The site on this Tox-HNH-HHH domain-containing protein from Bacillaceae poses a mixed chemical problem: a binder must cover exposed isoleucines and leucines while also meeting bare backbone and charged side chains. The starting design is a minibinder of 64 residues that approaches it with two helices joined by a loop. All structures and outcomes here are computed, and none comes from an assay.

Target sequence: MRVYRDIDDTVLNKEYEIITRKGTFVTKIVADEKLVVDMPYIGKGKQSTNSEGWLRDNKYYFNELYKLHPEYFSDANIKNLNNGWAIVNDAVFRRHFPQYDIVGLKGKPLVHHHIGGGGQAMAIPQPLHPGSGGIHNIEKQIGIWGKNQENAERLQVFIK

Starting binder: SREERIEAARRFARREARENARKARELLRKEGYEDEEYIESMASLVESIMMIRMERIIKKLAAQ

Predicted complex (target, then binder):
Amino acid sequence: MRVYRDIDDTVLNKEYEIITRKGTFVTKIVADEKLVVDMPYIGKGKQSTNSEGWLRDNKYYFNELYKLHPEYFSDANIKNLNNGWAIVNDAVFRRHFPQYDIVGLKGKPLVHHHIGGGGQAMAIPQPLHPGSGGIHNIEKQIGIWGKNQENAERLQVFIK
Amino acid sequence: SREERIEAARRFARREARENARKARELLRKEGYEDEEYIESMASLVESIMMIRMERIIKKLAAQ
Repeated sequence: MRVYRDIDDTVLNKEYEIITRKGTFVTKIVADEKLVVDMPYIGKGKQSTNSEGWLRDNKYYFNELYKLHPEYFSDANIKNLNNGWAIVNDAVFRRHFPQYDIVGLKGKPLVHHHIGGGGQAMAIPQPLHPGSGGIHNIEKQIGIWGKNQENAERLQVFIK
Repeated sequence: SREERIEAARRFARREARENARKARELLRKEGYEDEEYIESMASLVESIMMIRMERIIKKLAAQ
């Protein structure tokens, strides 16, 4: 069982493959609102924060997710949560999130991803998170990181 | 009407999310990724993340 600190620094997405079976098992990975947890704002430059000042803490995220949706957690994952061990993409979790029922993602640790570097985080299987091909880098490089104010202003033109 | 303006905001959000997905595919190909299933999966994740973010903003603005 991996401890969260051991898994956040070590994985490059180029090291795994997503295996697609011809025919019936091609699955798009779709973000799910049900996984969104509001992370507290702590302050830029503070301990355990992302670069925008939002808390980076897998244990906090999964405790909050458990409070909202205990049904997503197997008995084994409840034990993991209680011991501070990584939550895994096991059969119970995948039953609720079939978009993560993919070879290469099954059984992997789950981590929390700050959507666009902001205050909302959602669980993703760890292989999708770090490295040049991971969601964190993609959001930064395509320019959506830290754009919440700009997005609000653009949408306000339509509504107001 | 206000409902029409909210729906226009949602159409704009969908167009922006699709553009972000296009940029994600372009970035991954530029970075040397060749696995089309991986590229499409990450583009879909980007698109859906953007829709979650934009919809939350729309709902907040609509509730004024």

The binder's first helix lies along the target's Ile138, Ile142 and Phe158, while its second runs from Ile29 past Ile115 to Leu155. Every swap is made in the binder, on the running best, which is initially the starting design.

In the first trial, with valine in place of Phe12, predicted recognition of the target equals that of the running best. The ring lies against the target's Arg154, Leu155 and Phe158, and valine still reaches the latter two. A small hydrophobic group appears sufficient, but the swap is not adopted.

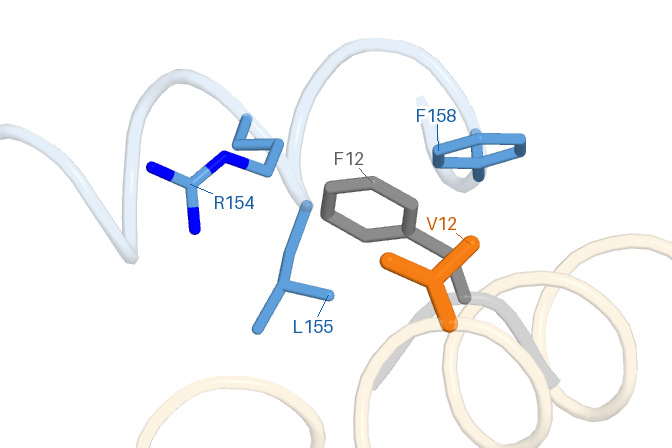
Valine in place of Phe12 beside Arg154, Leu155 and Phe158, with the old side chain gray, the new one orange and target residues blue. The close-ups each come from a single predicted structure, whose polar contacts are dashed; a bond that most other predictions lack is treated as absent in the text.

The next trial scores arginine in place of Met42 with leucine in place of Met54. Predicted verdict: neutral, and neither stays. Methionine 42 nestles among the target's Leu128, Gly134, Ile135 and Ile138. Arginine keeps only Ile138 but hydrogen-bonds to the Gly133 backbone, perhaps a fair exchange. Leucine meets the target's Asn151 and Leu155 just as methionine does.

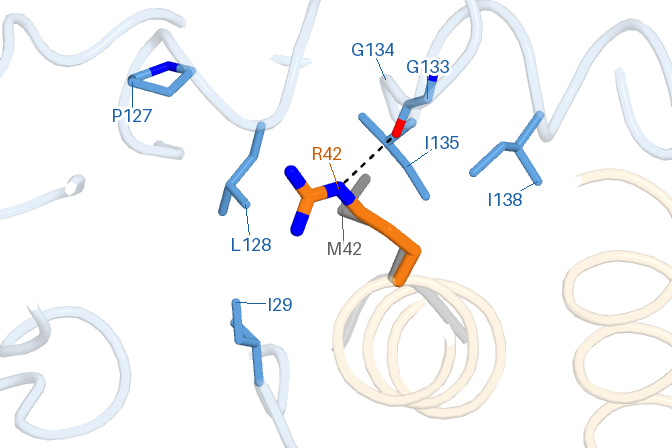
Arginine in place of Met42, near the target's Leu128, Gly133, Ile135 and Ile138.

With proline in place of Ala8 and alanine in place of Ile49, the modelled complex seems more tightly bound, and this becomes the running best. Proline retains the contact with the target's Phe158. Alanine still touches the target's Ile115 but gives up Met122 and Ile135. A smaller side chain may let the second helix settle more comfortably, though the credit cannot be divided between the swaps.

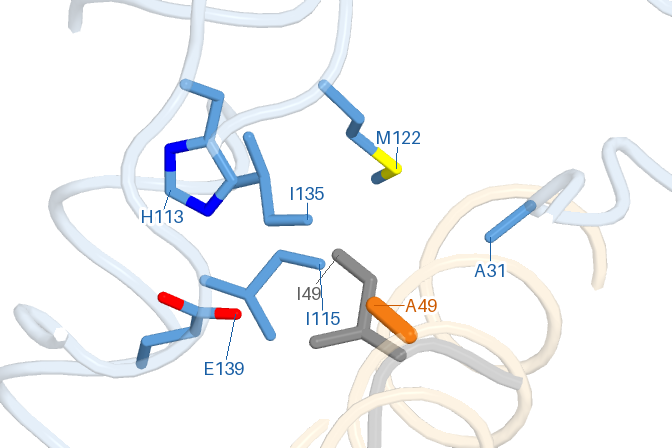
Alanine in place of Ile49, near the target's Ile115, Met122 and Ile135.

In the variant with leucine in place of Val46 and tyrosine in place of Gln64, predicted recognition is poorer, so both are dropped. Leucine trades the target's Ile135 for Ile138, Ile142 and Ile144, while position 64 has no lasting contact either way. The broader hydrophobic reach looks attractive, and the contacts do not explain the loss.

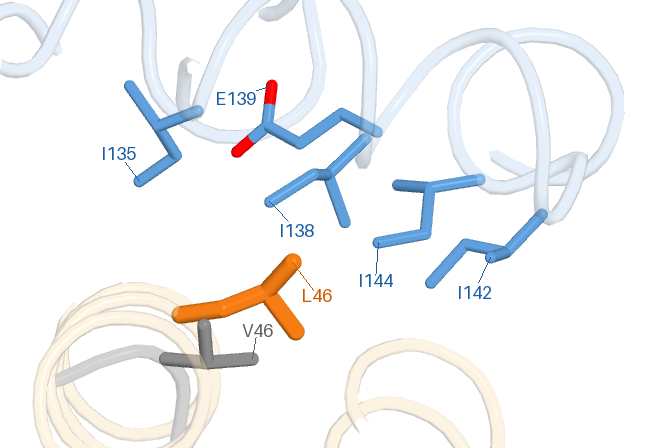
Leucine in place of Val46, among the target's Ile135, Ile138, Ile142 and Ile144.

Methionine in place of Ile57 receives a neutral predicted verdict. The flexible chain keeps the target's Leu155 and adds Ala152 without evident benefit, so isoleucine remains.

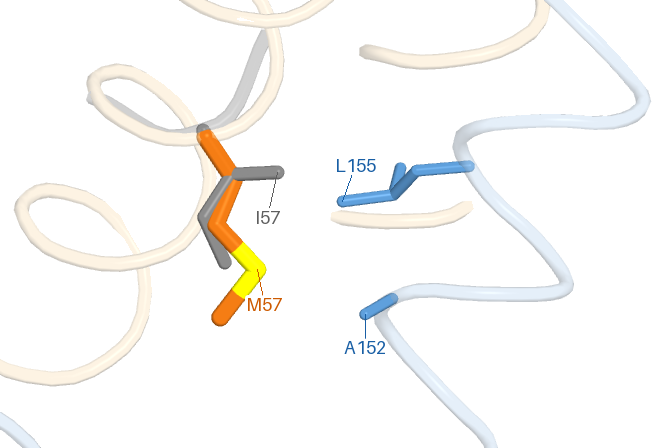
Methionine in place of Ile57, beside the target's Ala152 and Leu155.

With tyrosine in place of Met50, the complex is predicted to be more tightly bound, and the swap joins the running best. Both side chains rest on the target's Ile144. Elsewhere, the binder's Glu16 regains a salt bridge to the target's Arg154, and the binder's Asn20 leaves Ile144. A rigid, flat ring may cover that isoleucine better than a flexible chain does.

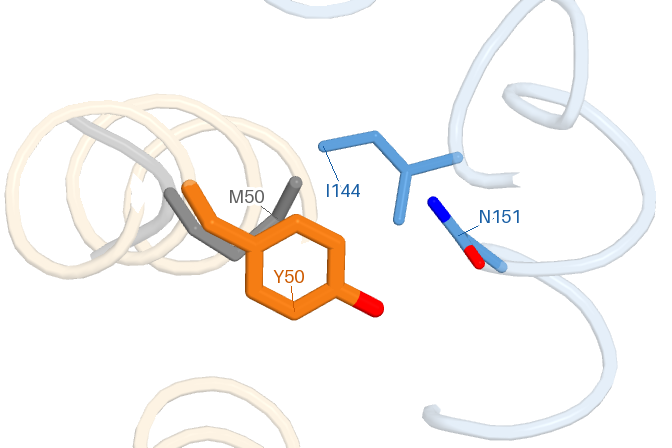
Tyrosine in place of Met50, beside the target's Ile144 and Asn151.

With valine in place of Leu28 and asparagine in place of Arg56, predicted recognition matches the running best, which stands. Valine holds the target's Ile138 but loses Gly133. Asparagine keeps the target's Gln120 while surrendering Val36 and the salt bridge to Asp38. That charge pair seems dispensable, although new contacts elsewhere may compensate, including one between the binder's Glu31 and the target's Ser132.

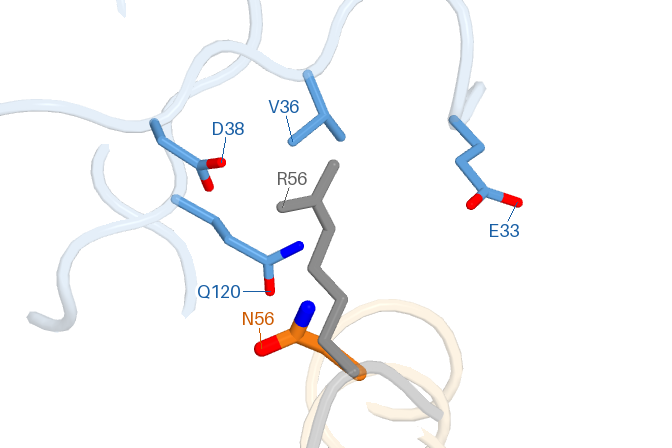
Asparagine in place of Arg56, near the target's Glu33, Val36, Asp38 and Gln120.

Phenylalanine in place of Ala49 is scored next. Predicted verdict: a loss, so alanine stays. Alanine touches only the target's Ile115, whereas the ring also reaches Ala31, His113, Met122 and Ile135. Meanwhile the binder's Ser41 loses its hydrogen bond to the backbone of the target's Thr27. Bulk here probably disturbs the seating of the helix, which would also fit the earlier gain when isoleucine was removed.

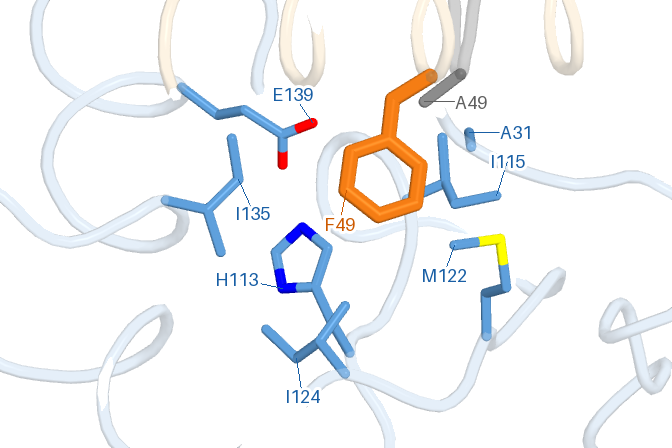
Phenylalanine in place of Ala49, among the target's Ala31, His113, Ile115, Met122 and Ile135.

With arginine in place of Lys23 and leucine in place of Glu37, the modelled complex seems just as tightly bound, and neither is kept. Arginine, like lysine, offers a long aliphatic stem to the target's Ile142. Glutamate has no persistent partner and leucine only grazes the target's Val26, so little changes.

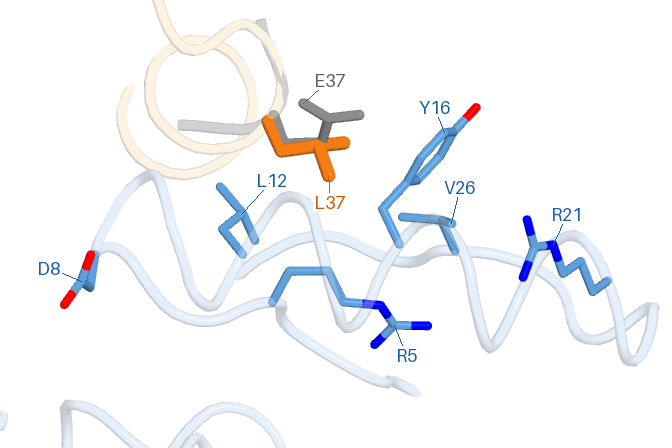
Leucine in place of Glu37, with the target's Tyr16, Arg21 and Val26.

In the variant with alanine in place of Lys23 and leucine in place of Ala24, predicted recognition is far poorer, and both are discarded. Position 23 still touches the target's Ile142. Ala24 only brushes the target's Ile138 and Ile142, but leucine presses on Ile138, and the binder's Met42 and Val46 lose that residue. Leucine may be crowding out its neighbours, though shortening the lysine could contribute.

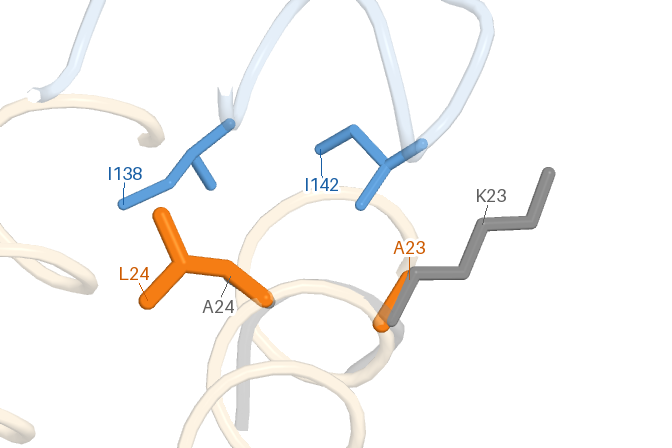
Leucine in place of Ala24 and alanine in place of Lys23, beside the target's Ile138 and Ile142.

Another trial scores valine in place of Phe12 with serine in place of Arg53. Predicted verdict: a gain, and both enter the running best. Valine again keeps the target's Leu155 and Phe158. Serine preserves the contact with the target's Ile115 and exchanges arginine's hydrogen bond to the Gly116 backbone for bonds to Gln120 and Asn148. A compact hydroxyl plausibly suits these amides. Valine alone was neutral, which points toward serine, although that comparison used an earlier design.

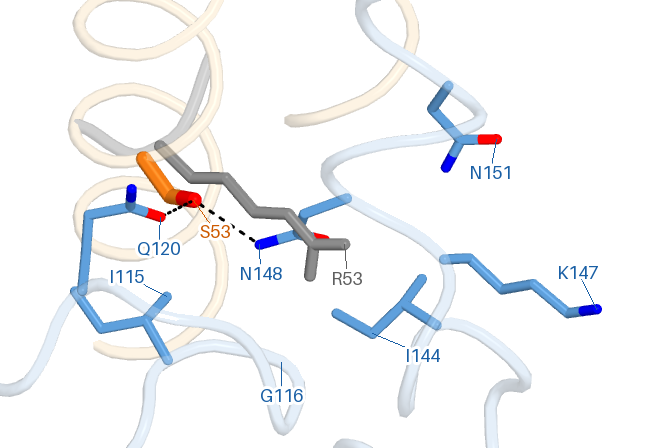
Serine in place of Arg53, near the target's Ile115, Gly116, Gln120 and Asn148.

With glutamine in place of Met42, the modelled complex seems more loosely bound, so methionine stays. Glutamine hydrogen-bonds to the backbone of the target's Gly133 but abandons Gly134, Ile135 and Ile138. Arginine made a similar bond while holding Ile138, in a pair that came out neutral. The likely requirement is some nonpolar cover for this patch, which a hydrogen bond alone cannot replace.

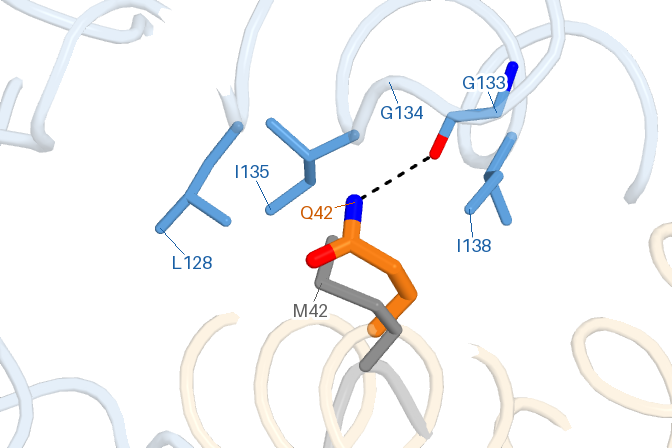
Glutamine in place of Met42, near the target's Gly133, Gly134, Ile135 and Ile138.

In the variant with aspartate in place of Ser41, predicted recognition is level with the running best, and serine is retained. Serine fits against the target's Phe25, Lys28 and Ile29 and bonds to the Thr27 backbone. Aspartate touches only Ile29 and bonds to its backbone instead. Either short polar group seems able to serve this stretch of exposed main chain.

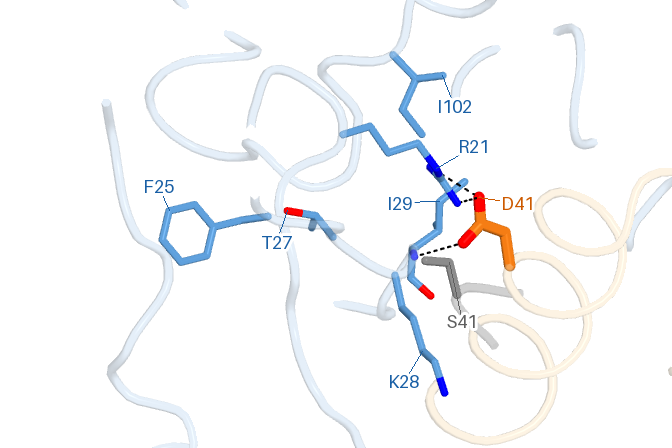
Aspartate in place of Ser41, beside the target's Phe25, Thr27, Lys28 and Ile29.

Aspartate in place of Gly32 also draws a neutral predicted verdict and is left out. This loop glycine skims the target's Arg21, but the added negative charge forms no stable contact, let alone a salt bridge.

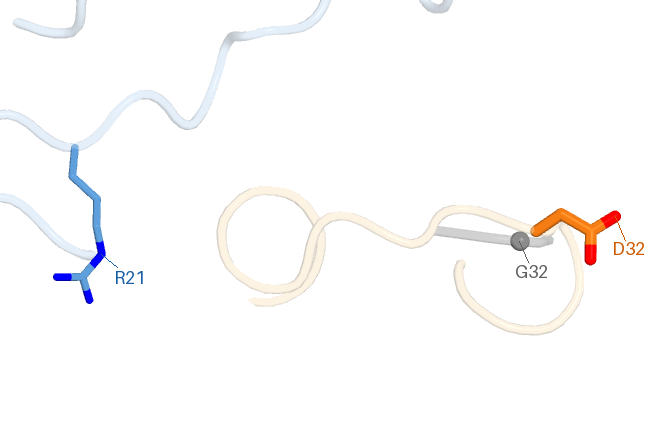
Aspartate in place of Gly32, near the target's Arg21.

With tyrosine in place of Ala24 and leucine in place of Ser41, the modelled complex seems much more loosely bound, and both are rejected. Tyrosine reaches the target's Ile138 and bonds to the Gly133 backbone, while the binder's Leu28 loses Ile138. Leucine lies along the target's Thr27, Lys28 and Ile29 without serine's hydrogen bond. Either swap could be responsible, but this echoes the earlier loss with a larger residue at position 24.

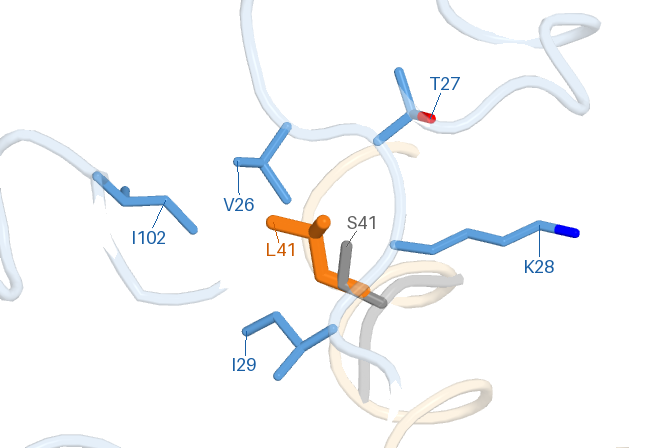
Leucine in place of Ser41 beside the target's Thr27, Lys28 and Ile29, with the old binder laid onto the new pose.

In the variant with glycine in place of Met54 and leucine in place of Ile57, predicted recognition is poorer, and the running best stands. Glycine forfeits methionine's contacts with the target's Asn148, Asn151 and Ala152, and generally weakens a helix. Leucine keeps the target's Ala152 and shifts from Asn148 and Gln149 to Asn151. Glycine is the likelier cause, though it is not tested alone.

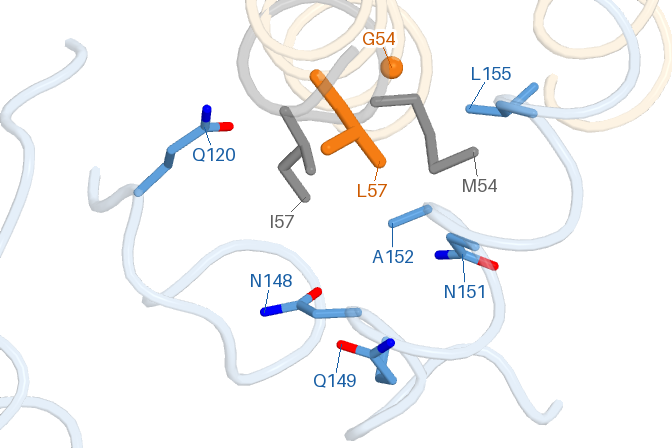
Leucine in place of Ile57 and glycine in place of Met54, near the target's Asn148, Gln149, Asn151 and Ala152.

Methionine in place of Gly32 is scored with isoleucine in place of Glu34. Predicted verdict: neutral, with neither carried forward. The original loop residues only graze the target's Arg21, and their hydrophobic replacements find no regular partner.

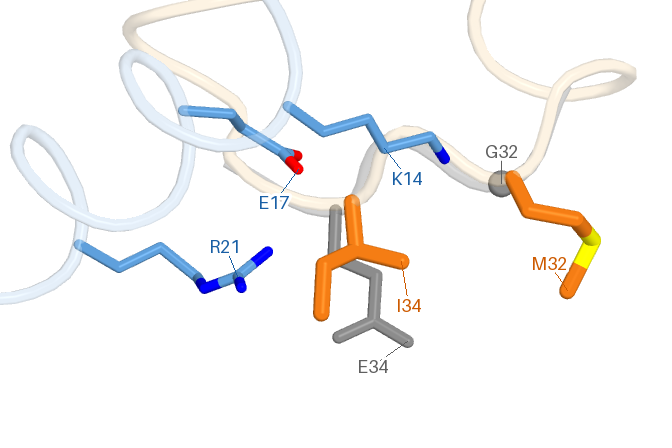
Isoleucine in place of Glu34 and methionine in place of Gly32, with the target's Lys14, Glu17 and Arg21.

With valine in place of Ala9 and alanine in place of Leu27, the modelled complex seems far more loosely bound, and both are dropped. Valine firms up a faint contact with the target's Leu155 and Ile159, but the binder's Arg5 loses its hold on the target's Lys160. Alanine largely withdraws from the target's Ile138 and Gln141, which leucine covers. Lost hydrophobic cover, a displaced helix end, or both could account for the result.

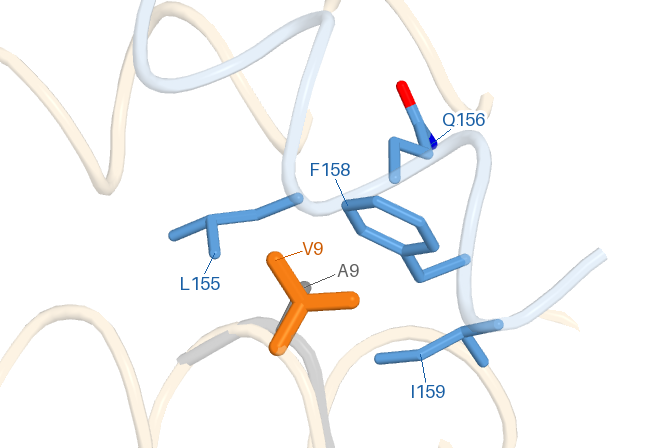
Valine in place of Ala9, near the target's Leu155, Gln156, Phe158 and Ile159.

The best design overall carries proline in place of Ala8, valine in place of Phe12, alanine in place of Ile49, tyrosine in place of Met50 and serine in place of Arg53. It is predicted to bind far better than the start, and its interface is modelled with confidence.

Final binder: SREERIEPARRVARREARENARKARELLRKEGYEDEEYIESMASLVESAYMISMERIIKKLAAQ

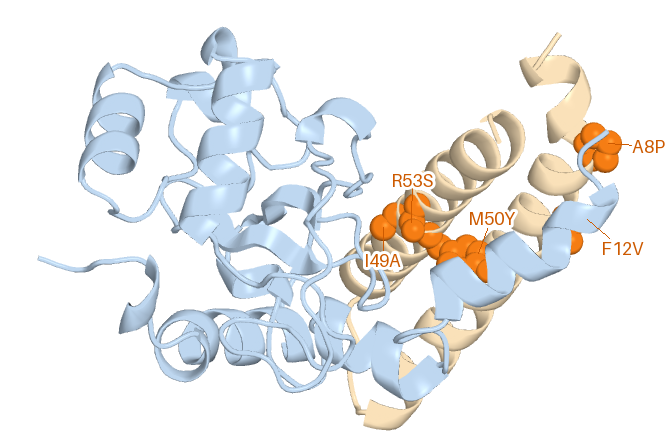
The whole final complex, with the target pale blue, the binder pale orange and side chains that differ from the start as orange spheres.

The predictions favor a binder that covers the target's hydrophobic patch around Ile135, Ile138 and Ile144 without crowding it. Leu27, Leu28, Met42, Val46 and Tyr50 of the binder supply that cover, with single swaps supporting methionine at 42 and tyrosine at 50. Facing the target's Ile115, the favored pair is alanine at 49 and a small polar residue at 53 that can bond to the target's Gln120 and Asn148. Short polar side chains at binder positions 41, 44 and 48 meet the target's backbone from Thr27 to Ala31. Medium hydrophobic residues at 54 and 57 lie against the target's Ala152, and valine suffices at 12 for its Leu155 and Phe158.

The predictions argue against a large ring at binder position 49 and glutamine at 42. On the weaker evidence of paired swaps, they also discourage enlarging Ala24, shortening Leu27 and placing glycine at 54. The substitutions tried at loop positions 32 and 34 offer no predicted benefit.